# Editing a minibinder against acylglycerol kinase

The target was the DAGKc domain of human mitochondrial acylglycerol kinase: AQVKKATVFLNPAACKGKARTLFEKNAAPILHLSGMDVTIVKTDYEGQAKKLLELMENTDVIIVAGGDGTLQEVVTGVLRRTDEATFSKIPIGFIPLGETSSLSHTLFAESGNKVQHITDATLAIVKGETVPLDVLQIKGEK

The starting design was a helical minibinder of 85 residues: SRALVRRFRRRLREAAAHPETDPERVFAMRREGARRLREAFGISREENADVLTEFVRRQGPAFSRMSLFERFINFNRFALARLSQ

Co-folded model of the target and the binder:
Amino acid sequence: AQVKKATVFLNPAACKGKARTLFEKNAAPILHLSGMDVTIVKTDYEGQAKKLLELMENTDVIIVAGGDGTLQEVVTGVLRRTDEATFSKIPIGFIPLGETSSLSHTLFAESGNKVQHITDATLAIVKGETVPLDVLQIKGEK
Amino acid sequence: SRALVRRFRRRLREAAAHPETDPERVFAMRREGARRLREAFGISREENADVLTEFVRRQGPAFSRMSLFERFINFNRFALARLSQ
């Protein structure tokens, strides 16, 4: 049986430094229970996710856990790859761990608490409700 | 297969009697549990995700209070009961 590989890019500095705890308590358990083989890459500084995406090996799904800036770094990194045409077909999921996220507001109920938004986003990813890069690029470019 | 269901139920009962605290071993048990559910019931990843969604919603705030091992045991007990009807 084939196990779906998920690579999570986590910005632990998001949400005033609480992003790691929020992810580990509320998102990671759902991802693991879904049966995914989860690799978590914690970023140390601005721009790092972009560089890591340029060089990373293949995965079945990319999950961005952070704010809009982290998501933008990931999108940019994919677009800079020499094999971008094939790599950009990998689905991208977003778990909103930032203070404010326009994408989170667009995708989820406005009045839910942060924990509920995190769990809802994670469940959506597990169900396969991810967004192709082309859609994210259009919205990000405005 | 009923034989696979009985075997997984037995192994889950044995696991519950010897709680595991090493996170890496619990992660391995979670992956194995997901595989066993797919084999025993022939469900897709999408069907498994629906069962997981039901479990998380039924637990509400209690889900976040469970340990890693408790979530593994409780989810698989729920899934076995839900899929065995």
């Amino acid at each position: 049986a084939q196990v779906k590989k998920a690579t999570v890019f986590l910005n632990p500095a998001a949400c005033k430094g609480k992003a790691r705890t929020l992810f580990e308590k509320n998102a990671a358990p759902i991802l693991h229970l879904s049966g995914m083989d989860v690799t978590i890459v914690k970023t140390d500084y601005e721009g790092q996710a972009k560089k890591l995406l340029e060089l990373m090996e293949n995965t079945d799904v990319i999950i961005v856990a952070g704010g809009d800036g982290t998501l933008q770094e990931v999108v940019t990194g994919v677009l800079r790859r020499t094999d971008e045409a094939t790599f950009s077909k990998i689905p991208i999921g977003f778990i909103p761990l930032g203070e404010t996220s326009s994408l989170s507001h667009t995708l989820f109920a406005e009045s839910g608490n942060k924990v509920q938004h995190i769990t809802d986003a994670t469940l959506a990813i597990v169900k396969g409700e991810t967004v192709p890069l082309d859609v994210l690029q259009i919205k990000g470019e405005k | 297969s009923r034989a696979l269901v009985r075997r997984f139920r037995r192994r889950l009962r044995e696991a519950a009697a010897h709680p595991e605290t090493d996170p890496e071993r619990v992660f391995a048990m979670r992956r194995e549990g997901a595989r066993r559910l797919r084999e025993a019931f022939g469900i897709s990843r999408e069907e498994n995700a629906d069962v997981l969604t039901e479990f998380v919603r039924r637990q509400g705030p209690a889900f976040s209070r469970m340990s890693l091992f408790e979530r593994f045991i409780n989810f698989n007990r729920f899934a076995l009961a839900r899929l065995s009807q």

The site lay mainly on two helical stretches of the target. One ran from E24 to S34, with polar K25 and N26 ahead of nonpolar P29, I30 and L33. The other contributed V115, T119, D120, L123, V126 and K127.

All structures and changes in binding described here were computed, and none was checked by experiment. Each mutant was made from the incumbent, the best design so far. That was initially the starting binder, which could not be placed reliably on the target.

## Mutant 1: F27Q/T53W/R71E

Without a dependable starting pose, binder F27, T53 and R71 had no assignable partners. Replacing them was predicted to be harmless but no help. The mutant's placement was also uncertain, leaving no contacts to interpret, and the starting design stayed.

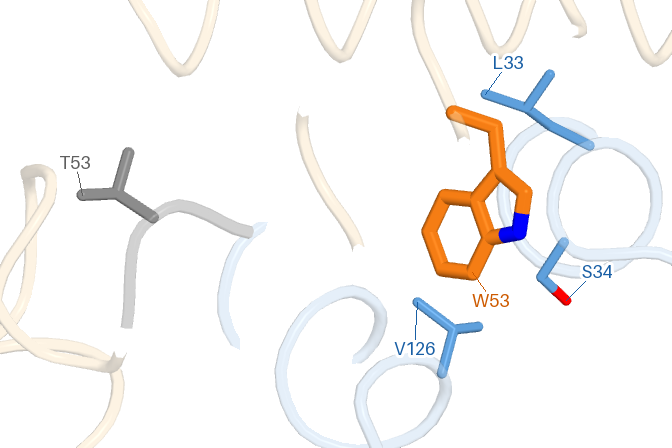
T53W near target L33, S34 and V126, with the old binder laid onto the new pose, the old side chain gray, the new one orange and target residues blue. Only one of the repeated predictions is pictured each time, with dashes for its possible hydrogen bonds; the text follows the consensus of the predictions, so the two can differ.

## Mutant 2: R45I/S64L

Two polar binder residues, neither with known contacts, became hydrophobic. The predicted effect was neutral, and the edits were dropped. L64 rested against target N26 and V115, while I45 grazed target Q2, but these contacts brought no evident advantage.

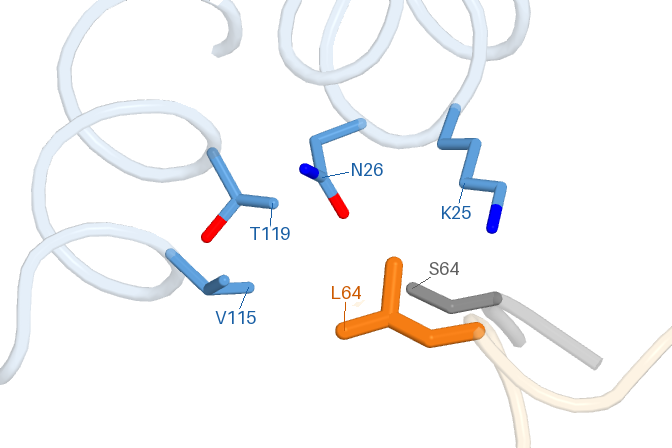
S64L beside target K25, N26, V115 and T119.

## Mutant 3: S64Q

Binder S64, still without a defined partner, became glutamine. This edit was predicted to be helpful, and the mutant became the incumbent. Q64 formed a hydrogen bond with target N26, suggesting that its longer polar side chain helped settle the binder at this edge of the site.

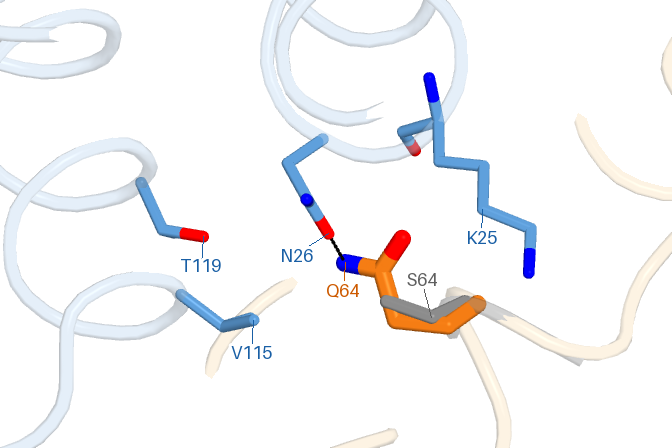
S64Q with target K25, N26, V115 and T119.

## Mutant 4: L52N/F63V/Q64L

In the incumbent, L52 lay against target L33 and S34, F63 covered target P29, I30 and L33, and Q64 bonded to target N26. Changing all three was predicted to be very harmful. No reliable pose remained. A polar asparagine and a smaller valine probably covered the nonpolar patch poorly, though the edits could not be judged separately.

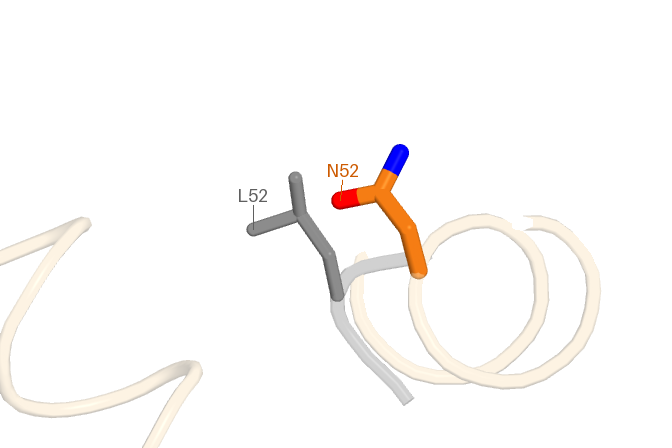
L52N, with the old binder superimposed on the new pose.

## Mutant 5: R30V/A34H/F63L

Binder R30 had hydrogen-bonded to the backbone of target P29 and leaned on target H32 and L33. A34 had brushed target S34 and G35, and F63 had covered the nonpolar patch. The combination came out as harmful in the prediction and was discarded.

The binder shifted: V30 and H34 met target L33, H34 also bonding to its backbone, while L63 only skimmed target T119. A new salt bridge from binder E24 to target K42 apparently did not make up for the lost packing.

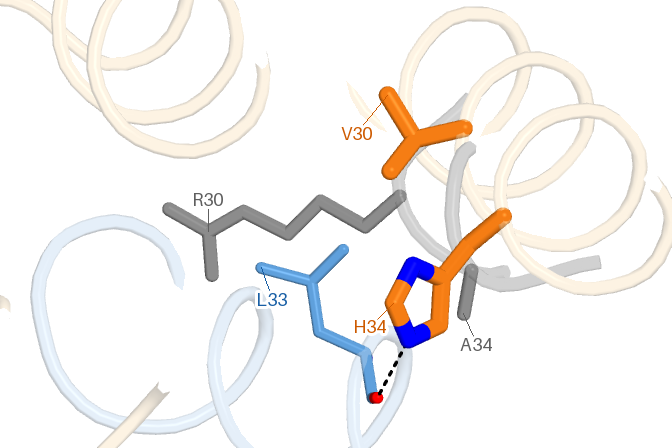
R30V and A34H around target L33, with the old binder laid onto the new pose.

## Mutant 6: L52T/Q64I

These edits replaced the binder leucine on target L33 and S34 and the glutamine bonded to target N26. The pair was predicted to be strongly harmful. The binder no longer had a trustworthy placement, perhaps because threonine, shorter and more polar, could not fill leucine's space. Q64I may also have contributed.

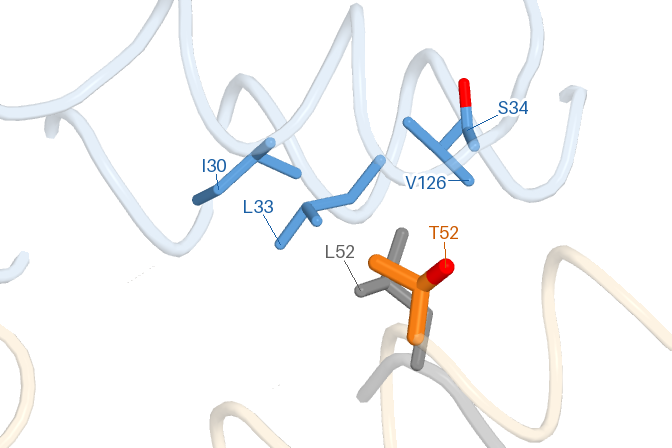
L52T among target I30, L33, S34 and V126.

## Mutant 7: N48F/L52F/Q64F

Phenylalanine replaced binder N48, which had lightly touched target L33 and S34, L52, which had sat against both, and Q64, the partner of target N26. By prediction, this was very harmful. With the pose uncertain, crowding by the large rings was only a possible explanation. Mutant 3 remained the incumbent.

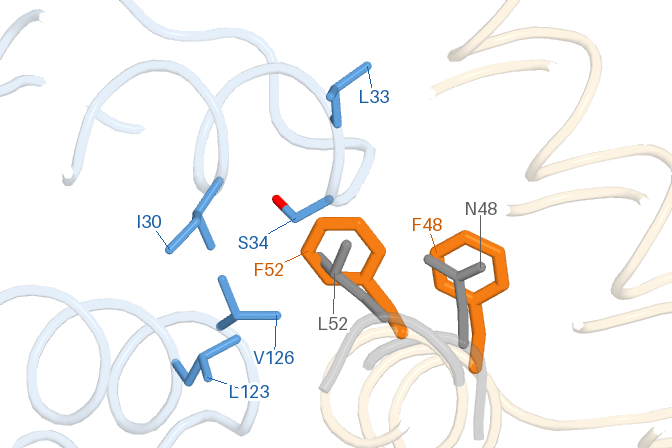
L52F and N48F with target I30, L33, S34, L123 and V126.

## Mutant 8: Q64S/R71K

Binder Q64, bonded to target N26, reverted to serine, and R71, resting on target P29, became lysine. The change was predicted to be very helpful, making this the incumbent.

S64 kept the bond to target N26. K71 stayed on target P29 and added a hydrogen bond to the backbone of target K25. Elsewhere, binder L68 reached target P29, and binder N48 bonded to the backbone of target L33. Only R71K separated this design from the start, so the gain over the start belonged to lysine, which perhaps fitted beside the proline more easily than arginine.

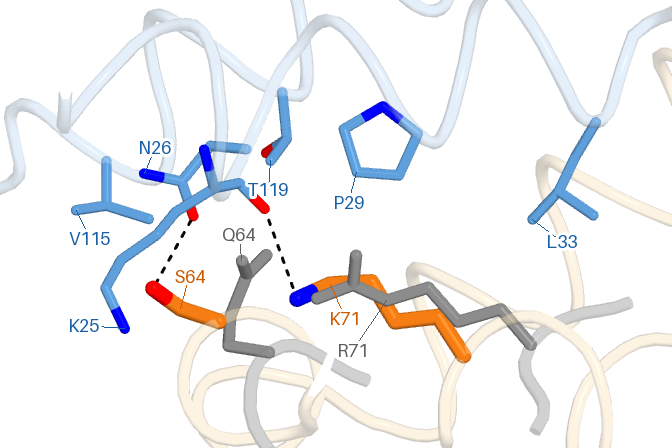
R71K and Q64S with target K25, N26, P29, L33, V115 and T119.

## Mutant 9: H18Q/L52F

Binder H18 sat in a loop with no lasting target contact, whereas L52 now nestled against target I30, L33 and S34. Editing both was predicted to be severely harmful.

F52 touched the same three residues and Q18 still had no steady partner, so their contacts did not explain the result. The ring may have disturbed its surroundings: binder R30 lost target H32 and binder A49 lost target V126, although other contacts formed.

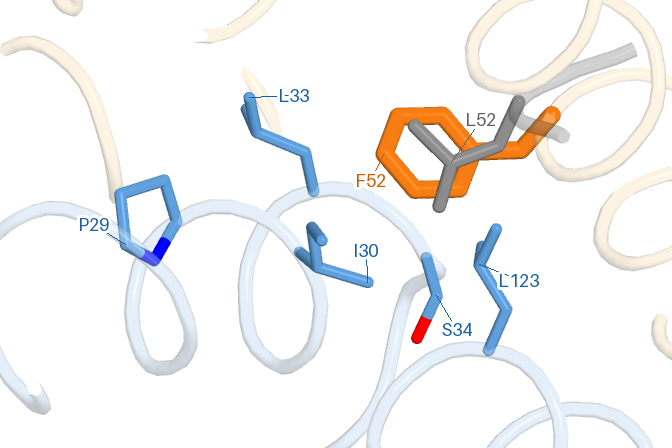
L52F surrounded by target P29, I30, L33, S34 and L123.

## Mutant 10: N48V/L52W/V56E

Binder N48 had bonded to the backbone of target L33 and S34, L52 had packed alongside, and V56 had touched target I30 and L123. The prediction rated the trio very harmful, and no convincing pose emerged. A bulky tryptophan and a charge facing nonpolar residues were both plausible causes, as was losing the asparagine's hydrogen bonds.

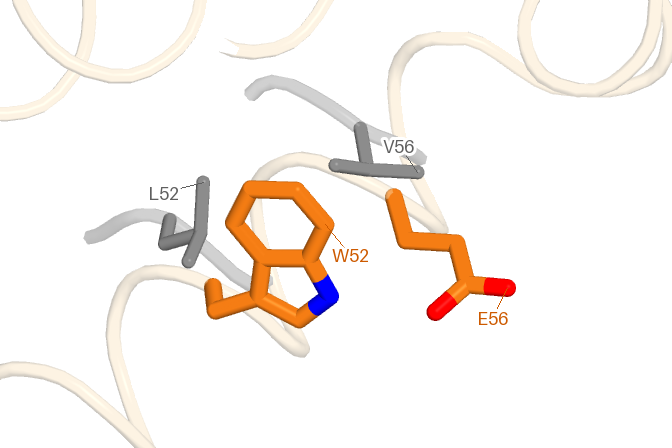
L52W and V56E, with the old binder overlaid on the new pose.

## Mutant 11: R30F/L52D/T53E

Before these edits, binder R30 lay on target H32 and L33, L52 on target I30, L33 and S34, and T53 on target L123. This set was also predicted to be highly harmful, leaving mutant 8 in place. The binder could not be positioned reliably, possibly because burying acidic side chains against hydrocarbon strips them of water without offering a partner.

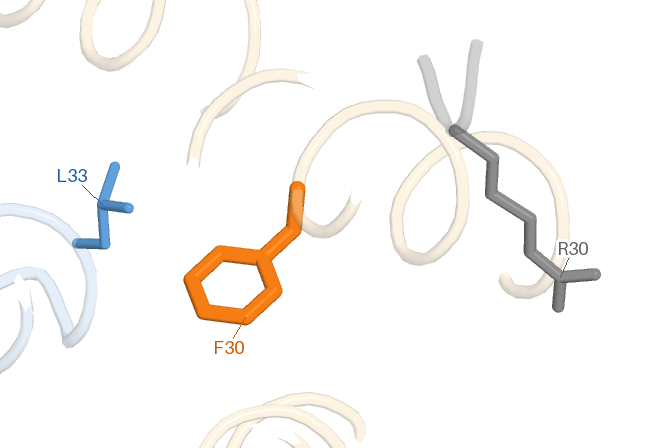
R30F near target L33, with the old binder laid onto the new pose.

## Mutant 12: A17E/R30M/K71M

Binder A17 had no stable target contact, R30 leaned on target H32 and L33, and K71 touched target P29 while bonding to the backbone of target K25. Together the edits were predicted to be very helpful, and all were carried forward.

M30 spanned target P29, H32 and L33. M71 kept target P29 but gave up the hydrogen bond, and E17 found no steady partner. Binder F27 also gained target P29, and binder R31 bonded to target H32. Flexible, uncharged methionines plausibly suited this largely nonpolar surface, but no edit was tested alone.

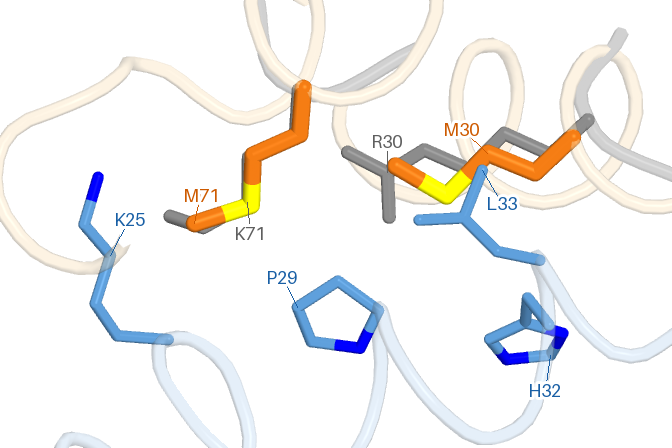
R30M and K71M with target K25, P29, H32 and L33.

## Mutant 13: S64M

Methionine replaced the binder serine bonded to target N26. The swap was predicted to be harmless, with no gain, so the incumbent stood. M64 lay against target N26, V115 and T119, while binder T53 lost target L123 and the backbone of binder M66 lost its bond to target K25. Gains and losses may have cancelled.

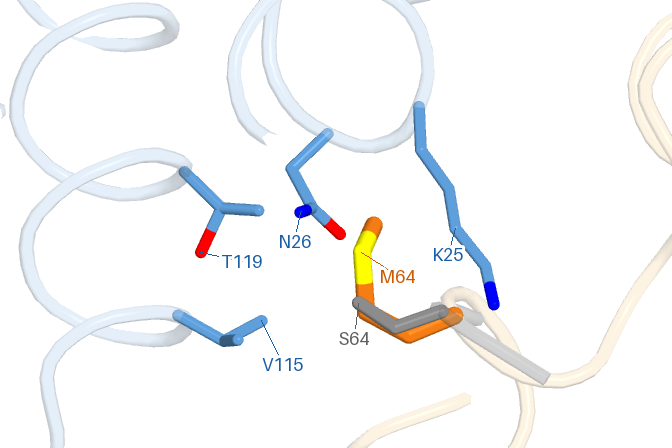
S64M beside target K25, N26, V115 and T119.

## Mutant 14: M30V/N48Q/S64T

Binder M30 had covered target P29, H32 and L33, N48 had grazed target L33 and S34, and S64 had bonded to target N26. The predicted result was essentially unchanged, and the edits were not kept.

V30 retained target H32 and L33, Q48 stayed peripheral, and T64 touched target N26 without the bond. Binder R31 traded its hydrogen bond to target H32 for a salt bridge with target D37, perhaps offsetting the reduced packing on target P29.

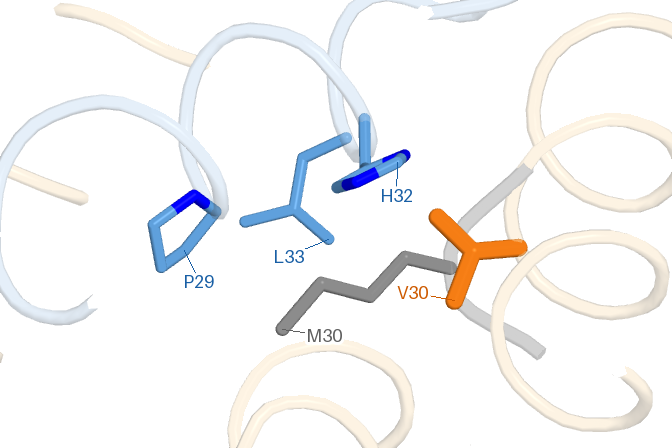
M30V facing target P29, H32 and L33.

## Mutant 15: V56I

Binder V56, which sat on target L123, grew by one carbon. Isoleucine was predicted to be harmless there, but it did not displace the incumbent. I56 reached target I30 as well as L123, a gain possibly balanced by binder T53 losing target L123 and binder S64 losing its bond to target N26.

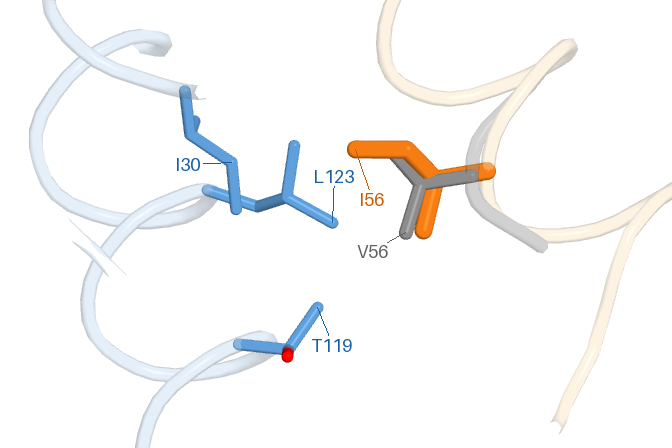
V56I with target I30, T119 and L123.

## What this target wants from a binder

The best design was mutant 12, predicted to be far better than the start and differing from it by A17E/R30M/R71M: SRALVRRFRRRLREAAEHPETDPERVFAMMREGARRLREAFGISREENADVLTEFVRRQGPAFSRMSLFEMFINFNRFALARLSQ

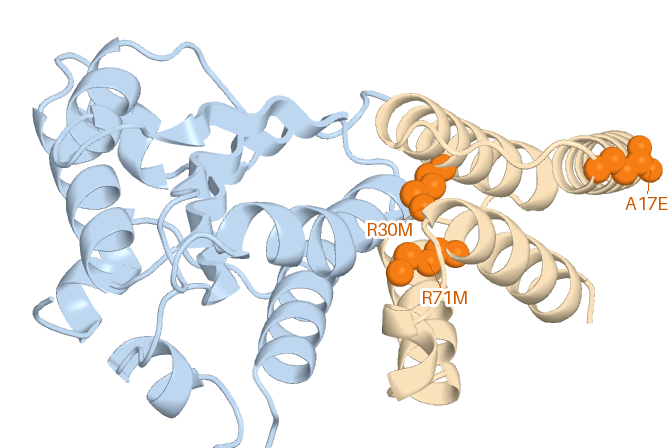
The final complex, with the target pale blue, the binder pale orange and the side chains changed by A17E/R30M/R71M as orange spheres.

The predictions favored nonpolar cover for target P29, I30 and L33, supplied by leucine at binder position 52, methionines at 30 and 71, and binder F27, F63, L68 and F75. Binder A49, T53 and V56 covered the neighboring helix around target L123 and V126, with valine or isoleucine equally acceptable at 56.

Polar contacts ringed this core in the model: binder R31 with target H32, binder R45 with the backbone of target Q2, and binder R57 with target D120. Binder S64 bonded to target N26, but that position also tolerated methionine and, alongside other edits, threonine.

The clearest thing to avoid was replacing binder L52. Every mutant with a polar, acidic or aromatic residue there fared far worse, although each carried other edits too. Overall, the predictions favored keeping that leucine, surrounding it with well-fitting hydrophobic side chains, and leaving charges at the rim.